The target was a thiol-disulfide oxidoreductase from Bacilli.

Target sequence: MKIGEQLPNWNTPTIWVNGETKLTDEIRDKLILIHFWSVSCYFCKKAMPELNQYRELYKDNLVIISVHFPRTERDLDIDLIKQTAETYSMTQSIYVDHDFQLAKTFSNEYVPSYYLFDRERKLRYYQAGGTNLKMLNTRINRVINNQQ

Starting binder: NPPRIRLRAKKGSAIATFPDGTEVEIPAALARALQKGLDENGNFSGPLTAEVEDALADLMEMVRRARQ

Backbone model:
Amino acid sequence: MKIGEQLPNWNTPTIWVNGETKLTDEIRDKLILIHFWSVSCYFCKKAMPELNQYRELYKDNLVIISVHFPRTERDLDIDLIKQTAETYSMTQSIYVDHDFQLAKTFSNEYVPSYYLFDRERKLRYYQAGGTNLKMLNTRINRVINNQQ
Amino acid sequence: NPPRIRLRAKKGSAIATFPDGTEVEIPAALARALQKGLDENGNFSGPLTAEVEDALADLMEMVRRARQ
């Protein structure tokens, strides 16, 4: 997926942890962060406290949708996803992508991955990997201020 | 079954060496997590902590992508 591309539609039925986020008029004026992660992912978990901080800091302007991307057979355990979300204080909706429908649509091959979409649903920033989300924070703030 | 590996430090990173001679450069943070599960012979023996299991999964994904 490239900068400036439209957020793809996804209507594929799946399991959601922490409830489904629907792309409706209620969030039309908010940025969307698509966050690919896995319960077996060391750097995903290491980044989670910082991601949680930004979720709360930007809650009026940003919606985070986490997408669970399995890497091992153990990762298919839904109860483990729920337990891990509790342990790492993930309160955002989690789309369970165990058939890789959303990963394929995004052409996502790595976790953690972060896709920041503006209010017009165009991709403004993409980050693969890292334990540090300082650039993501800078980009969220910039996009919010440019689209008020 | 986790593989036997050897870790050696490199400036800001580490090199993981596999029994077949394959070398993969990894972040220092990942190497430190892996080291917690390694015995003196480079084996991951006994029950592993979640941190070490996660670090192994990250390592094996890096290896899988490098081989493709």
């Amino acid at each position: 997926m490239k900068i400036g591309e439209q957020l793809p539609n996804w209507n594929t039925p799946t399991i959601w942890v922490n409830g489904e986020t629907k792309l409706t008029d209620e969030i039309r004026d908010k940025l969307i962060l698509i966050h690919f992660w896995s319960v077996s992912c060391y750097f995903c978990k290491k980044a989670m406290p910082e991601l949680n901080q930004y979720r709360e800091l930007y809650k009026d302007n940003l919606v985070i949708i986490s997408v669970h991307f399995p890497r091992t057979e153990r990762d298919l355990d839904i109860d483990l996803i729920k337990q891990t979300a509790e342990t790492y204080s993930m309160t955002q909706s989690i789309y369970v992508d165990h058939d890789f429908q959303l990963a394929k649509t995004f052409s996502n091959e790595y976790v953690p991955s972060y896709y920041l979409f503006d209010r017009e649903r165009k991709l403004r920033y993409y980050q693969a990997g890292g334990t540090n989300l300082k650039m993501l924070n800078t980009r969220i703030n910039r996009v919010i201020n440019n689209q008020q | 079954n986790p593989p036997r590996i050897r870790l050696r430090a490199k400036k800001g990173s580490a090199i993981a060496t596999f029994p077949d001679g394959t070398e993969v450069e990894i972040p220092a943070a990942l190497a430190r997590a892996l080291q917690k599960g390694l015995d003196e012979n480079g084996n991951f023996s006994g029950p592993l902590t979640a941190e070490v299991e996660d670090a192994l999964a990250d390592l094996m994904e890096m290896v899988r992508r490098a081989r493709q």

All structures and binding changes here came from a model's predictions, and none was measured.

Under p.Asp54Thr, the predicted affinity moved downward from that of the starting binder, which served as the working design. Asp54, in the binder's second helix, had rested against target Ser40, Tyr42 and Lys45 and formed a salt bridge with the lysine. Threonine has no charge to offer that partner, and its branched side chain is less comfortable in a helix. The variant could not be placed reliably on the target, so these explanations were inferences from the old contacts.

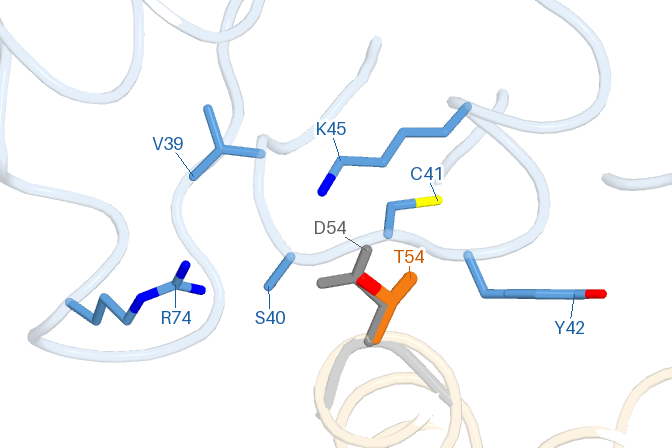
Close-up of p.Asp54Thr laid onto the earlier pose, with the old side chain gray, the new one orange, and target residues including Ser40, Tyr42 and Lys45 blue. Here and below, any dashes link polar atoms that lie close in one sampled model; a bond that most other predictions lack is treated as absent in the text.

The model suggested that p.Asp54Glu hindered recognition of the target. Glutamate kept the negative charge that had paired with target Lys45, yet no dependable binding mode emerged. Charge alone was apparently not enough: the extra methylene may have pushed the carboxylate beyond the spot where aspartate fitted beside target Ser40 and Tyr42.

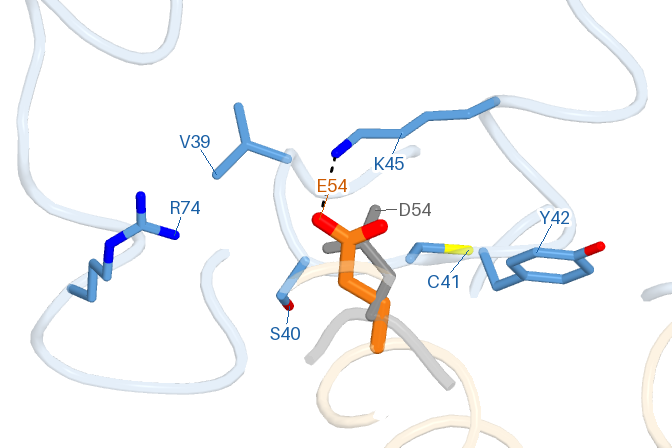
The p.Asp54Glu replacement beside target Ser40, Tyr42, Lys45 and Arg74.

With p.Ala55Glu and p.Asp58Tyr in place, the binder was predicted to underperform the working design. In the second helix, Ala55 had only grazed target Tyr42. Binder Asp58 had done much more, touching target Cys41 and Tyr42, hydrogen bonding to the backbone of Tyr42 and Phe43, and pairing with Arg71. A bulky, neutral tyrosine seemed unlikely to reproduce that arrangement, but the new complex was uncertain and the effects of the two replacements could not be separated.

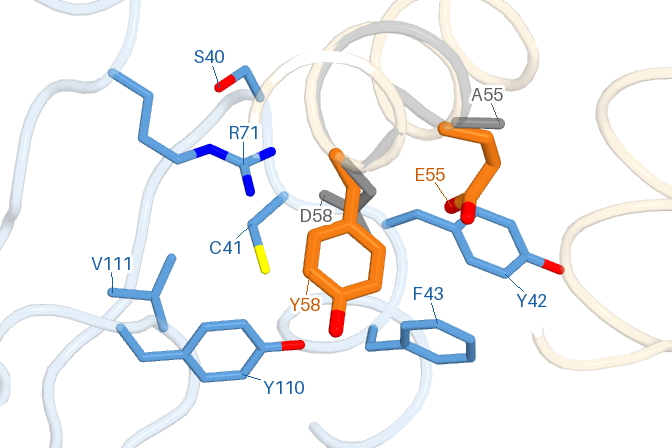
Both p.Ala55Glu and p.Asp58Tyr overlaid on the earlier pose, near target Cys41, Tyr42, Phe43 and Arg71.

Once p.Glu51Gly was present, the binder's hold on the target was expected to loosen. Glu51, early in the second helix, had leaned against target Tyr42, whereas the glycine variant found no convincing position. Removing the side chain probably cost that contact, and glycine's flexibility may also have frayed the helix.

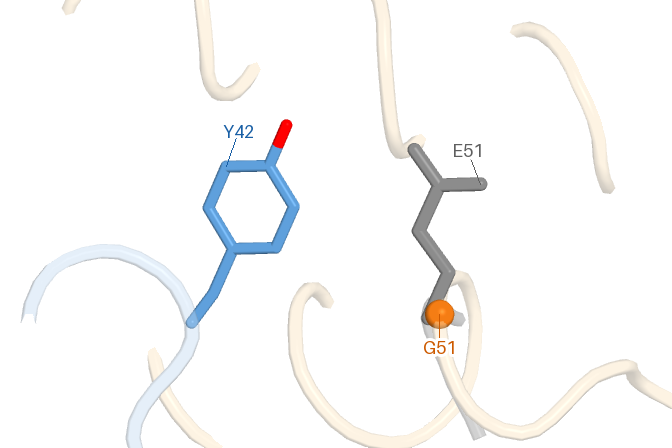
The site of p.Glu51Gly next to target Tyr42.

The computed result for p.Glu51Ala together with p.Ala55Trp was weaker binding. Alanine suits a helix but offers less surface than binder Glu51 had presented to target Tyr42. Tryptophan, meanwhile, put a large ring where binder Ala55 had just brushed the same tyrosine. Lost contact and crowding were both plausible, and there was no trustworthy structure to decide between them.

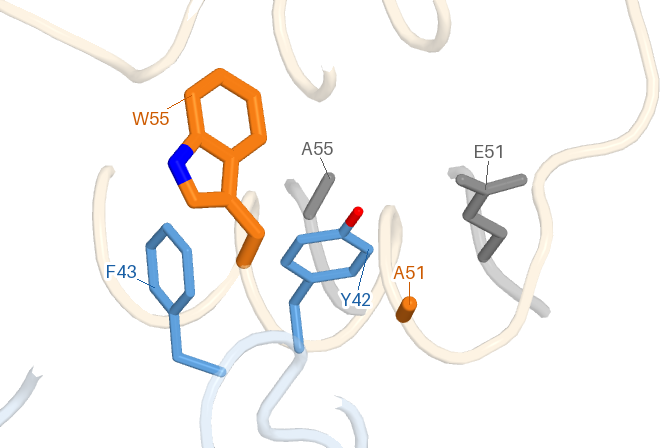
The pair p.Glu51Ala and p.Ala55Trp superimposed on the earlier pose, with target Tyr42 and Phe43.

Under p.Asp54Asn, the modelled interface became weaker. Asparagine is close to aspartate in size and can still hydrogen bond, but it cannot form a salt bridge with target Lys45. Although the variant's placement was unresolved, this result and the glutamate one together implied that the position needed both the charge and the short reach.

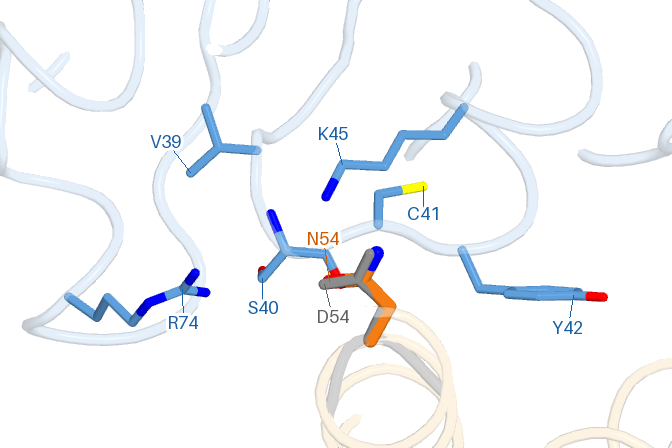
An overlay of p.Asp54Asn on the earlier pose, showing target Ser40, Tyr42 and Lys45.

Predicted affinity under p.Arg65Gly went down. Near the end of the second helix, Arg65 had lain against target Glu109 and Tyr110 and donated a hydrogen bond to the Glu109 backbone. The glycine variant gave no reliable complex, perhaps because nothing remained to cover that patch and the helix end had become more flexible.

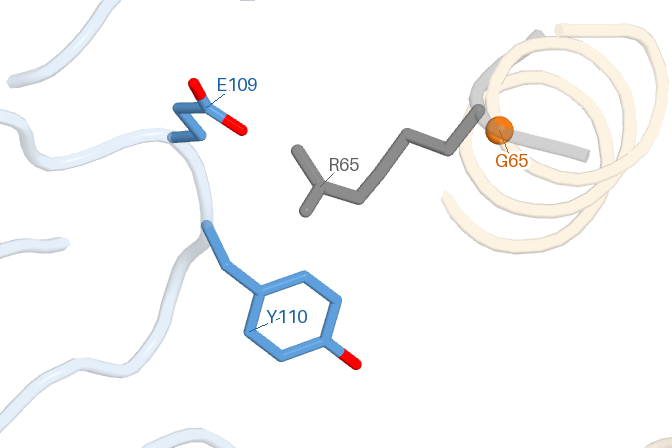
The p.Arg65Gly variant set onto the earlier pose, by target Glu109 and Tyr110.

According to the model, p.Asp58Met impaired recognition of the target. Methionine could supply hydrophobic surface, but it is a poor substitute for a carboxylate that accepted hydrogen bonds from the target backbone at Tyr42 and Phe43 while pairing with Arg71. The binding mode became uncertain, and the likely cost was leaving those polar groups without a partner.

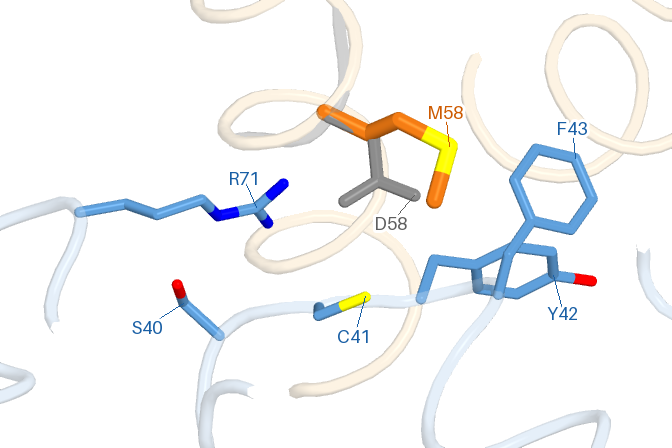
A view of p.Asp58Met on the earlier pose, among target Cys41, Tyr42, Phe43 and Arg71.

Carrying p.Asp54Pro, the binder fell short of the working design in the prediction. Proline removed the charge facing target Lys45, and it also lacks the backbone hydrogen that a helix normally uses. No clear docking was obtained, so any distortion of the second helix remained a supposition.

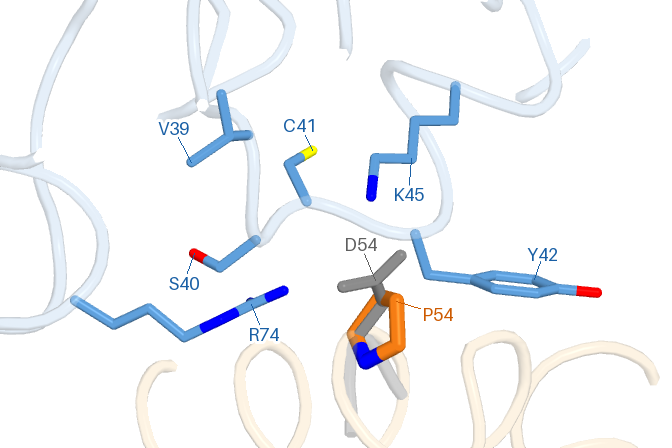
The p.Asp54Pro variant aligned to the earlier pose, with target Ser40, Tyr42 and Lys45.

With p.Ala57Asp present, the binder's grip was predicted to slacken. Ala57, in the second helix, had made only glancing contact with target Ser40 and Arg71. An acid near that arginine might have looked attractive, but the model could not settle on a complex. The aspartate may have been too large for the space, or repelled by the binder's own Asp54 and Asp58.

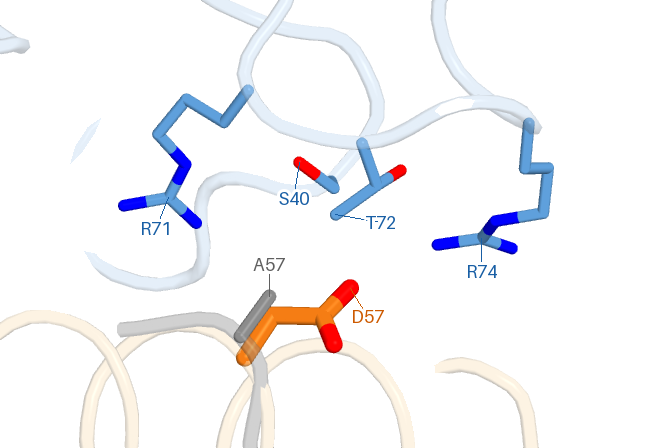
The p.Ala57Asp replacement near target Ser40, Arg71, Thr72 and Arg74.

For p.Asp58Gly, the calculation gave weaker binding. Glycine left no side chain to engage target Arg71 or the backbone at Tyr42 and Phe43, and the binder's position was poorly defined. Since both removing and enlarging the side chain had fared worse, the missing carboxylate was the simplest shared explanation.

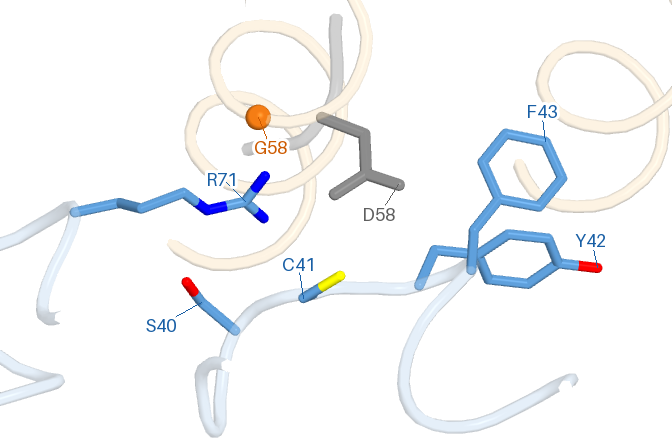
An overlay of p.Asp58Gly on the earlier pose, with target Cys41, Tyr42, Phe43 and Arg71.

Under p.Ala33Leu and p.Arg65Tyr, the interface was expected to weaken. Ala33, in the binder's first helix, had sat against target Tyr42, where leucine may have been too bulky. Tyrosine at binder position 65 may have been unable to copy arginine's fit against target Glu109 and Tyr110. The variant had no credible docked structure, and neither replacement could be blamed individually.

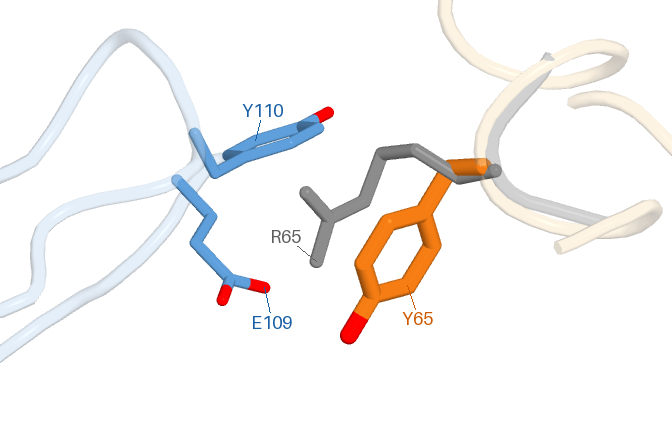
The p.Arg65Tyr replacement superimposed on the earlier pose, beside target Glu109 and Tyr110.

Under p.Arg65Leu, the computed affinity stayed about where it was. Leucine kept the contact with target Tyr110 while giving up those with Glu109, including the backbone hydrogen bond. That suggested that, in this background, suitable packing against the tyrosine could suffice. The working design retained Arg65 and was still the starting sequence.

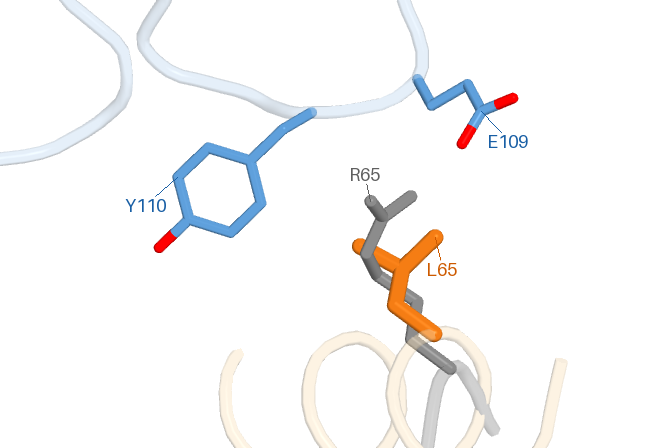
Close-up of p.Arg65Leu with target Glu109 and Tyr110.

The model indicated that p.Ala29Glu enhanced recognition of the target. In the first helix, Ala29 had touched only target Phe43. Glutamate preserved that contact, reached Tyr42 as well, and formed a salt bridge with target Lys46. Its length apparently suited this edge of the site, letting the methylenes lie by the aromatic rings while the charged tip met the lysine. Glu29 entered the working design.

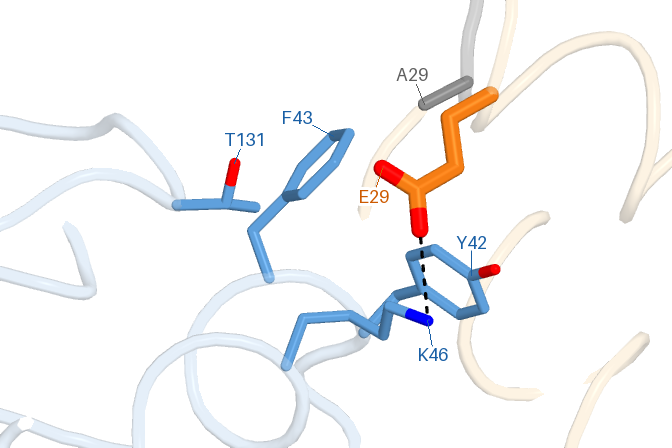
The p.Ala29Glu replacement with target Tyr42, Phe43, Lys46 and Thr131.

With p.Leu30His in place, the modelled binder did less well than the updated working design. Leu30, also in the first helix, had nestled against target Tyr42 and Phe43. Histidine is flatter and more polar, and probably matched that aromatic surface poorly, though its own contacts could not be established.

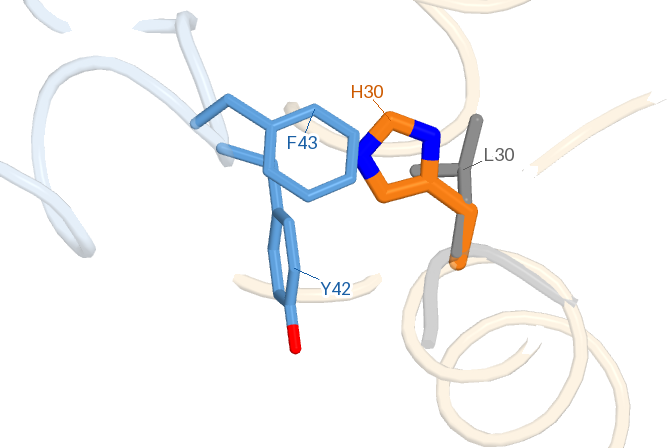
The p.Leu30His variant laid over the earlier pose, facing target Tyr42 and Phe43.

Given p.Glu61Ala, the binder's hold was predicted to tighten. Glu61, in the second helix, had only skimmed target Arg71 and Glu109. Alanine instead settled against target Tyr110, and elsewhere binder Asp54 gained a salt bridge with target Arg74. Exchanging a poorly paired acid near target Glu109 for a small, helix-friendly residue may have relieved repulsion and allowed a closer fit. Ala61 was carried forward with Glu29.

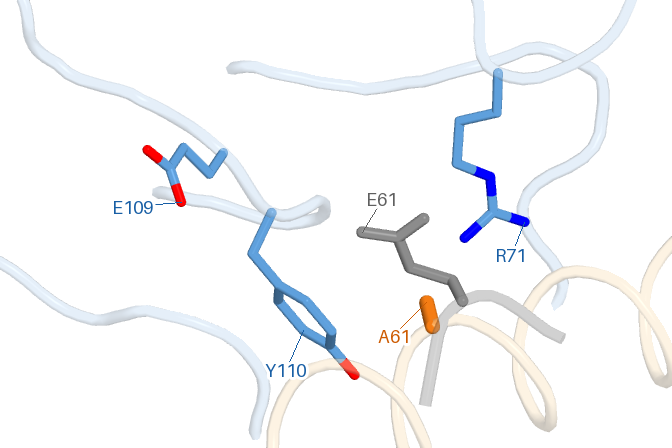
The site of p.Glu61Ala among target Arg71, Glu109 and Tyr110.

The computed effect of p.Ala50Glu with p.Met60Ala was tighter binding. Neither of these second-helix positions had made a consistent contact with the target. Afterwards, binder Glu50 formed a salt bridge with target Lys45, while Ala60 still had no lasting partner. The new charge pair was the visible explanation, but an indirect effect of removing methionine could not be excluded. Both replacements joined the working design.

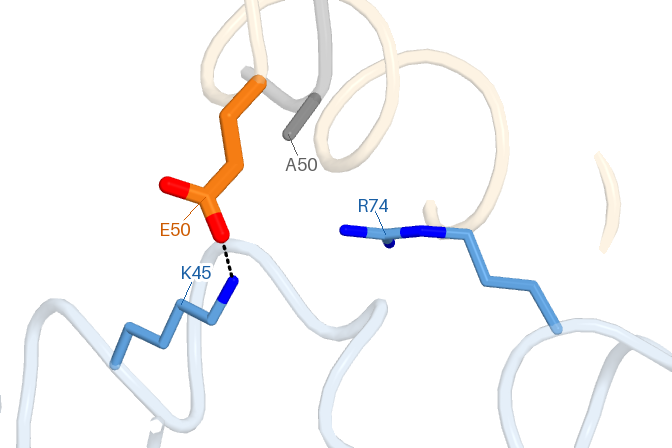
The p.Ala50Glu replacement beside target Lys45 and Arg74.

Under p.Glu50Tyr, the predicted interface grew weaker. Tyrosine lay against target Arg74, but the salt bridge to Lys45 was gone. Because binder Ala60 was unchanged, this comparison supported the idea that an acid at position 50 served this basic patch better than an aromatic ring. Glu50 stayed.

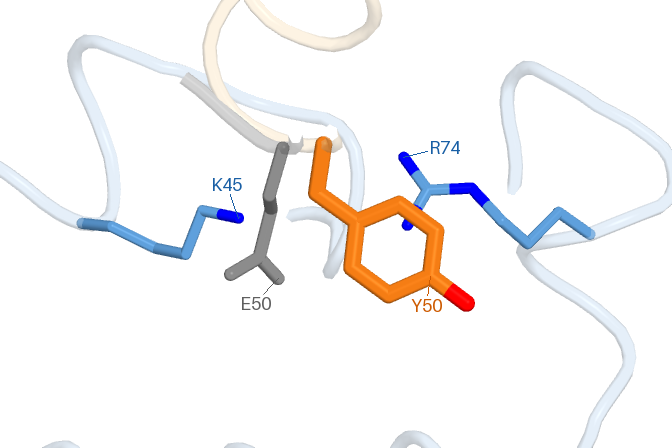
Close-up of p.Glu50Tyr with target Lys45 and Arg74.

Under p.Arg65Met, the predicted affinity dropped sharply. In the working design, Arg65 by then contacted only target Tyr110, and methionine did the same. Farther away, binder Pro27 lost contact with target Thr131 and binder Glu29 with target Phe43, while binder Ala55 and Asp58 gained packing against target Tyr42 and Phe43, respectively. These shifts hinted at a changed seating but did not explain so large a loss, especially as leucine had been tolerated in the starting background. Arg65 was kept.

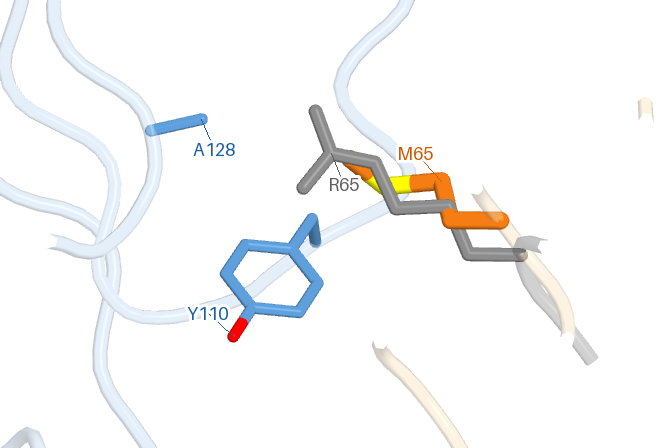
The p.Arg65Met replacement near target Tyr110 and Ala128.

The best design overall combined p.Ala29Glu, p.Ala50Glu, p.Met60Ala and p.Glu61Ala. It was predicted to bind far better than the starting binder, and its interface was modelled with confidence.

Final binder: NPPRIRLRAKKGSAIATFPDGTEVEIPAELARALQKGLDENGNFSGPLTEEVEDALADLAAMVRRARQ

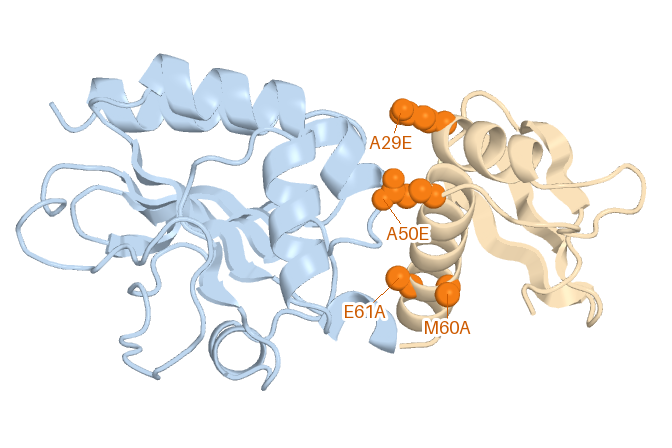
The whole final complex, with the target pale blue, the binder pale orange, and side chains that differ from the start as orange spheres.

Taken together, the predictions favored a binder that covered target Tyr42 and Phe43 and placed acids precisely around them. Binder Pro27, Leu30, Ala33 and Glu51 supplied much of that cover, with leucine preferred to histidine at position 30 and glutamate to glycine at 51. The polar center called for aspartate at binder position 54, facing target Lys45, and at 58, meeting the target backbone and Arg71. No replacement tried at either position was tolerated, not even glutamate or asparagine at 54.

Around that center, the predictions favored glutamates at binder positions 29 and 50, within reach of target Lys46 and Lys45. Target Tyr110 was best served by a small alanine at binder position 61 and by arginine at 65, where leucine was comparable only in the one background tested. The changes to avoid were glycine or proline at the second helix's contact positions, methionine at 65, and acids at 57 or 61. Larger residues at 33 and 55 also looked unpromising, although they were tried only alongside other replacements.